# Nanobody design review: an HTH MarR-type domain-containing protein from Bacillales

Target sequence: MRRAAASENLNPTEFSILEVLFLNGKQTIHQVGESILVSSGSMTYTIDKLENRGLIYRSACPDDRRAIHLDLTELGKKQMEKIMPKHQALTSYVLGSLKNDEAERLVEMLNRVKNRAEN

Starting nanobody: EVQLVESGGGLVQPGRSLTLSCAASGFTFSDADMTWYRQAPGKQRELVAFIGRVRTFYADSVKGRFTISRDNAKNSIYLQMNSLRPEDTALYYCAARRRNLSLGFLSVNYWGQGTQVTVSS

The two are predicted to dock like this:
Amino acid sequence: MRRAAASENLNPTEFSILEVLFLNGKQTIHQVGESILVSSGSMTYTIDKLENRGLIYRSACPDDRRAIHLDLTELGKKQMEKIMPKHQALTSYVLGSLKNDEAERLVEMLNRVKNRAEN
Amino acid sequence: EVQLVESGGGLVQPGRSLTLSCAASGFTFSDADMTWYRQAPGKQRELVAFIGRVRTFYADSVKGRFTISRDNAKNSIYLQMNSLRPEDTALYYCAARRRNLSLGFLSVNYWGQGTQVTVSS
């Protein structure tokens, strides 16, 4: 998984942003931040990097001037189409030994960590 | 408790069709991205088909032959498998991913126990 993202020269935060947009479509920066476990302080820097690489773009929301939408460019979509099948197969290998109740407990613990980091 | 229960597997001849089902419970189904995986003996588990809110995608080996669908009212996904080949023989797994639980390169999945599909003459 890190190797697949590394072959596309992506760090974990960059990949997470691209993944959220690929799976869920256009979203606000706030929505993307709610979907990943990274501090908001690194979001702007990472978004700038991805935009400079031509993988995502920002657009304003006319109905809410404080909201900025993110979406994949066509190049970003093509790159994620190549990465995602390999990433999902590798993720299933790495985490596939967890039973479903263990996965649920892991989710609960990570949400506690995320909530403390935001407050 | 999260549960995913696959059904519909069986023995079929090449060229025939089969429909797999996966019934889910214990989580908000409409929030989950759903995937069919398969694992043939001696091989690594591979993605077959993915369905989320906005995207569907397939492994190259099944494009044009397999179709994934979901029914949120029944908390279920389906895999229509047409023009089956011997190389489609595998244990097929349903998996659910929670959208709000990305961990960078890692994601938390819930798994079913699998349903066997065997394609042979």

The site on this MarR-type protein is mostly helical. It includes a patch around target F22 to G25, a stretch from M84 to G96, and a helix running onward from target N100. Both chains are numbered sequentially, so nanobody positions follow no antibody numbering scheme.

All structures and effects described here are computed predictions, and real binding may differ. Each mutant is compared with the template, the best design up to that point.

## The middle of CDR3

The first mutation, F105M, replaces a binder ring that lies against target M1, R2, A5, N11, P12 and F15, while its backbone hydrogen-bonds to H87 and T91. The change is expected to enhance affinity and enters the template. Methionine only grazes target S16 and E19, and binder R97 trades its salt bridge with E19 for a hydrogen bond to target Q88. The sparser local contacts do not explain the gain, which may come from the loop resettling.

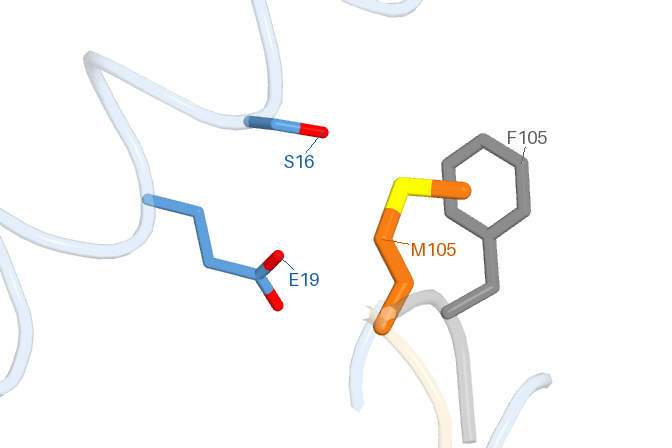
F105M beside target S16 and E19, with the old side chain in gray, the new one in orange and target residues in blue. Dashes in these pictures mark polar contacts in a single prediction; the text counts only contacts that most of the models share.

## CDR2 at target N24, and the CDR3 loop

V54E+S102F alters a binder valine resting on target N24 and G25 and a serine hydrogen-bonded to target N111. The pair is predicted to be very damaging. E54 keeps the valine's neighbors, and F102 reaches target L37, L110, V113 and K114. The new charge may be poorly accommodated, but this mutant cannot separate the two mutations.

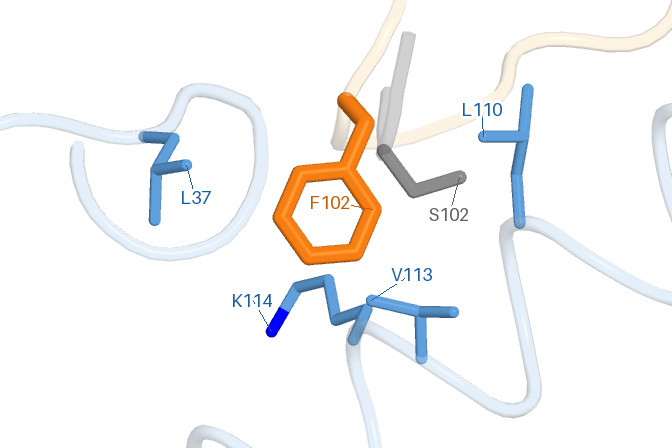
S102F among target L37, L110, V113 and K114.

V54T+R98Y changes the same valine along with a binder arginine that just brushes target E104. This mutant is expected to reduce affinity sharply. It cannot be placed reliably on the target, so its contacts offer no explanation and neither mutation can be singled out.

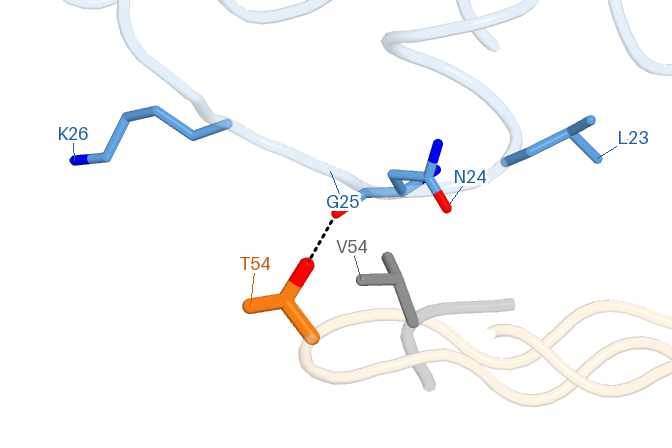
V54T with target L23, N24, G25 and K26.

V54E alone puts a carboxylate where the binder valine meets target N24 and G25. It is predicted to be very harmful. The nanobody shifts, E54 retains only N24, and binder R97 returns from target Q88 to E19. A longer, charged side chain seems to fit badly here, which could by itself account for the result of V54E+S102F.

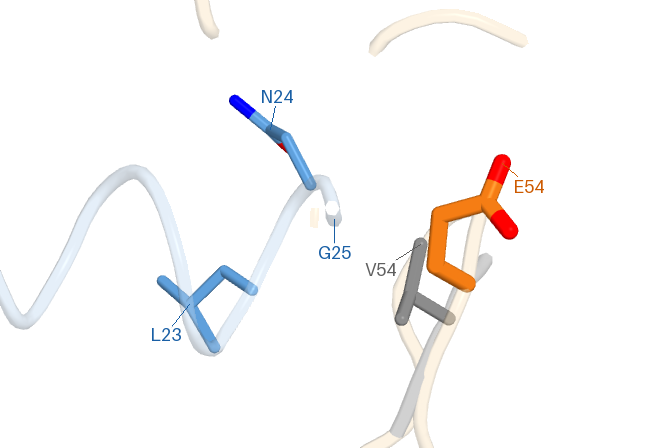
V54E near target L23, N24 and G25.

V54A trims the side chain facing target N24 and G25 to a methyl group. Affinity is expected to fall, so valine stays. Alanine makes no lasting contact in this template, and binder R97 again pairs with target E19. The likely cost is the loss of a small packing contact.

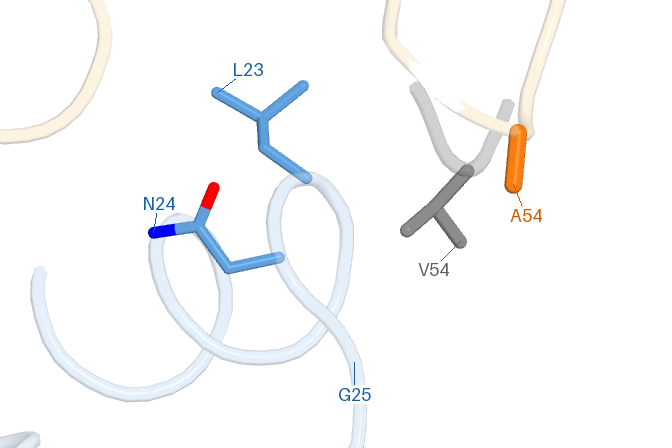
V54A alongside target L23, N24 and G25.

## CDR3 along the target helices

In L101H+L103I, the first binder leucine has no stable partner and the second leans on target L110. The combination is predicted to be harmful. H101 reaches target V107 and I103 still meets L110, but the hydrogen bonds from binder R97 to target Q88 and from binder S102 to target N111 disappear. Either mutation could be disturbing the shape of the loop.

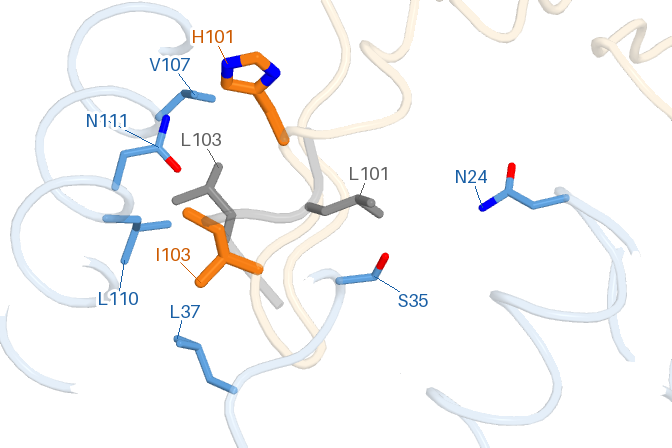
L101H+L103I with nearby target residues, including V107, L110 and N111.

R98L+N109D replaces two lightly engaged binder residues: R98 skims target E104, and N109 skims target S92, N100 and A103. Together the mutations are predicted to be advantageous, and both join F105M in the template. L98 has no persistent contact, whereas D109 settles against target L95 with a hydrogen bond between their backbones. Binder R97 also gains a hydrogen bond to target T91. The base of CDR3 may sit more snugly, though neither mutation can take the credit alone.

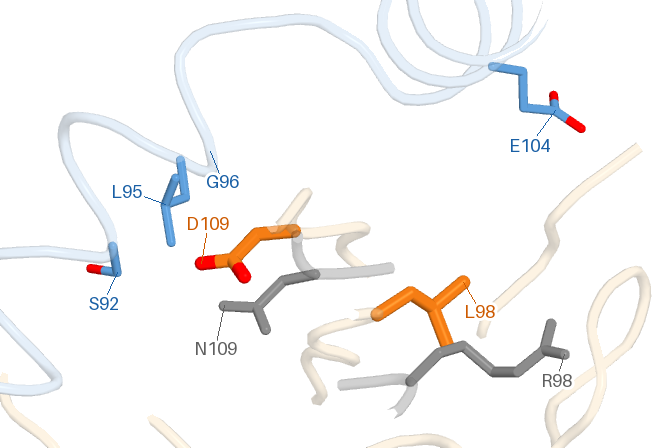
R98L+N109D with target S92, L95, G96 and E104.

D109L exchanges the binder aspartate on target L95 for a hydrophobic side chain. A large reduction in affinity is expected. Leucine contacts target S92 instead, and both the backbone bond to L95 and the bond from binder R97 to target T91 are lost. A compact polar residue probably helps position this stretch of backbone.

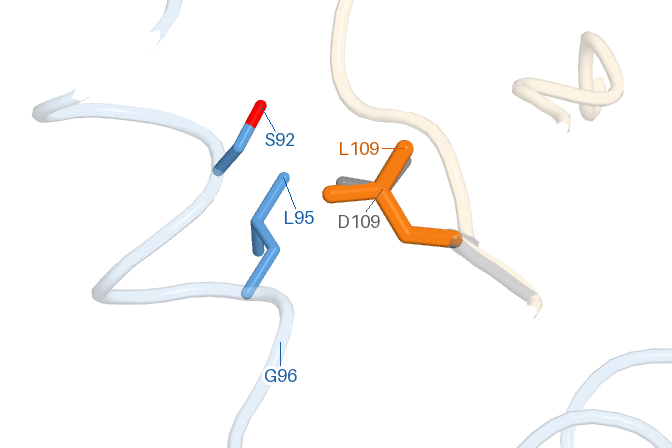
D109L beside target S92, L95 and G96.

## The CDR2 contact with target N24

V54A is now made in the template carrying R98L+N109D, where the binder valine touches only target N24. Here it is predicted to be tolerated, with no real gain, and valine is retained. Alanine keeps the N24 contact, and binder R45 adds a backbone hydrogen bond with target Y93. Whether the shorter side chain still reaches N24 may explain why its effect depends on the template.

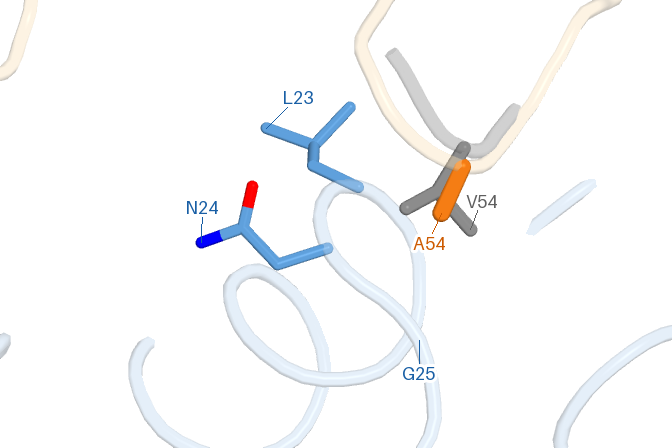
V54A next to target L23, N24 and G25.

## CDR3 at target L110 and V113

S102F by itself places an aromatic ring where the binder serine lies against target K114. The mutation is predicted to be helpful and is carried forward. F102 covers target L110 and V113, while binder L103 gives up its contact with L110. The ring likely buries this hydrophobic helix face more effectively, a benefit that was not apparent alongside V54E in the earlier template.

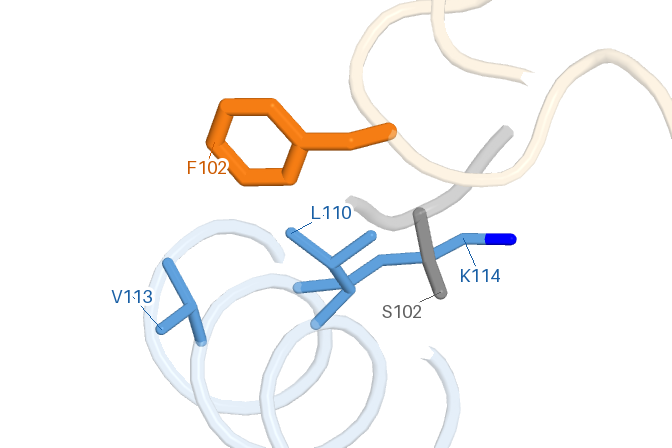
S102F with target L110, V113 and K114.

## The arginines facing target F22 and Q88

R55F removes a binder arginine that rests on target F22 and hydrogen-bonds to the backbone of L21 and F22, close to the positive charge of target K77. The swap is expected to reduce affinity greatly. Phenylalanine touches F22 and K77, but its ring cannot donate those hydrogen bonds, and binder F102 loses target V113. Anchoring the target backbone appears to matter more than relieving charge repulsion.

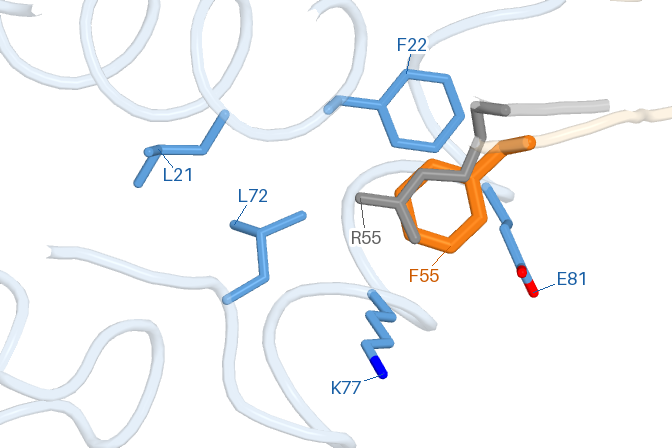
R55F among target L21, F22, L72, K77 and E81.

R97K keeps the positive charge of a binder residue that hydrogen-bonds to target Q88 and T91 and lies along L95. It is predicted to be severely damaging. Lysine hardly reaches Q88 and T91, and binder D109 leaves target L95 for S92. Charge alone seems insufficient: arginine's broad guanidinium group can bridge polar partners in a way that a single amine may not.

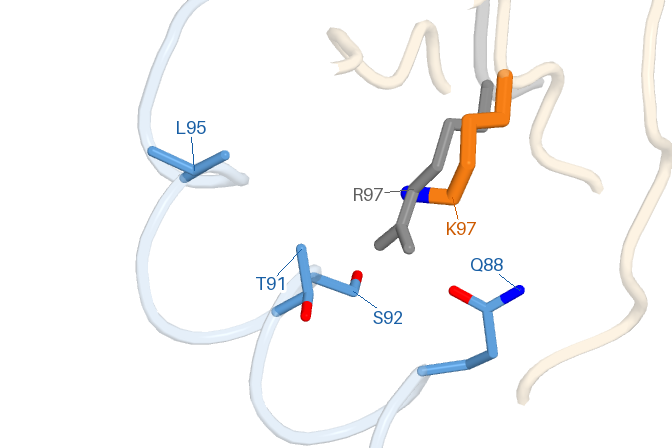
R97K with target Q88, T91, S92 and L95.

## The periphery of CDR3 and CDR2

N100Q lengthens a binder side chain that has no regular contact with the target. The prediction is that it is harmful. Glutamine reaches target V107 with no other change at the interface, so the contacts leave the loss unexplained.

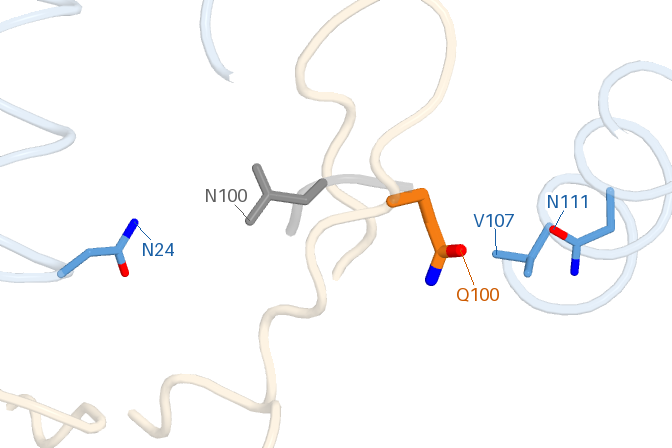
Binder N100Q near target N24, V107 and N111.

Y58M+D109F changes a binder tyrosine at the fringe of target P85 and the aspartate on target L95. Affinity is expected to drop steeply. M58 finds no firm partner, while F109 spreads over target T91, S92, L95 and G96. Nearby, binder Y37 loses target A89 and binder R45 loses its hydrogen bond to S92. Hydrophobic bulk at 109 may unsettle the fit, consistent with D109L, although Y58M could contribute.

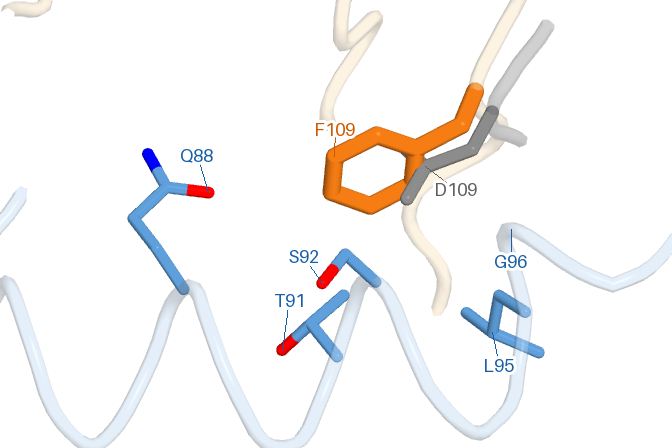
D109F with target Q88, T91, S92, L95 and G96.

L103F enlarges a binder leucine that has no settled contact in this template. The mutation is predicted to be harmless but brings no clear benefit, and leucine remains. The ring meets target K114, A117 and E118. This largely charged patch near the end of the chain probably offers little hydrophobic burial.

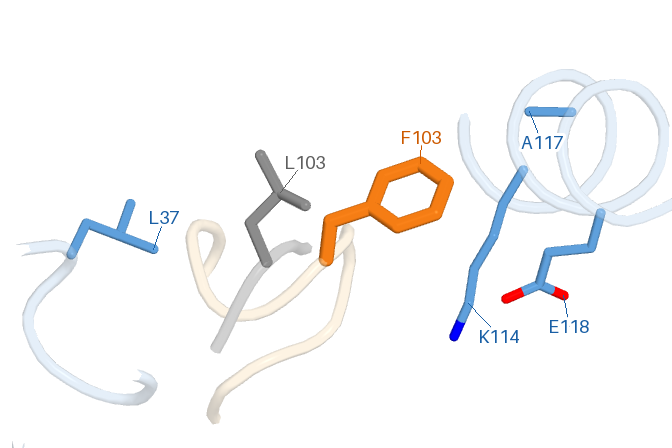
L103F with target L37, K114, A117 and E118.

## CDR2 between target F22 and P85

F57I+S107G replaces a binder ring nestled among target F22, M84, P85 and Q88, together with a serine in glancing contact with target L95. This mutant is predicted to be damaging. Isoleucine keeps F22 and P85 but loses M84 and Q88, and binder R55 loses its bond to the backbone of target L21. G107 stays marginal. Poorer filling at 57 is a plausible cause, but added flexibility from glycine cannot be excluded.

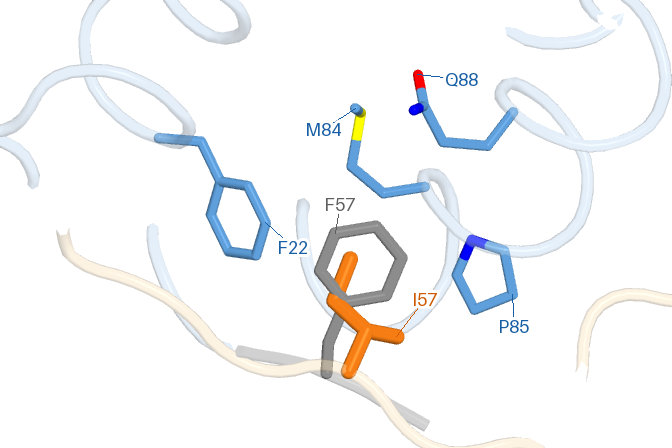
F57I among target F22, M84, P85 and Q88.

## The whole interface

The best design carries R98L+S102F+F105M+N109D and is predicted to be a large improvement on the starting nanobody.

Final sequence: EVQLVESGGGLVQPGRSLTLSCAASGFTFSDADMTWYRQAPGKQRELVAFIGRVRTFYADSVKGRFTISRDNAKNSIYLQMNSLRPEDTALYYCAARLRNLFLGMLSVDYWGQGTQVTVSS

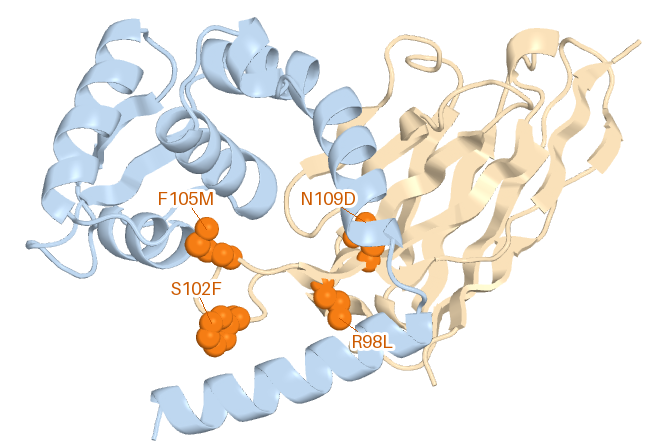
The final complex, with the target in pale blue, the binder in pale orange and the side chains that differ from the start as orange spheres.

The predictions favor a binder that combines polar anchors with well-placed aromatic rings. Arginine suits binder position 55, where it bonds to the backbone of target L21 and F22, and position 97, where it bridges target Q88 and T91. Phenylalanine is favored at binder 102, against target L110 and V113, and probably at 57, between target F22 and P85. Binder framework residues Y37, R45, L47 and W111 line the target from P85 to N100, though none is tested by mutation.

Elsewhere on the binder, the predictions prefer a small nonpolar residue at 54 that reaches target N24, methionine over phenylalanine at 105, asparagine over glutamine at 100, and L98 with D109 as a pair. They argue against glutamate at 54, bulky hydrophobic residues at 109, and giving up either anchoring arginine, even for lysine at 97.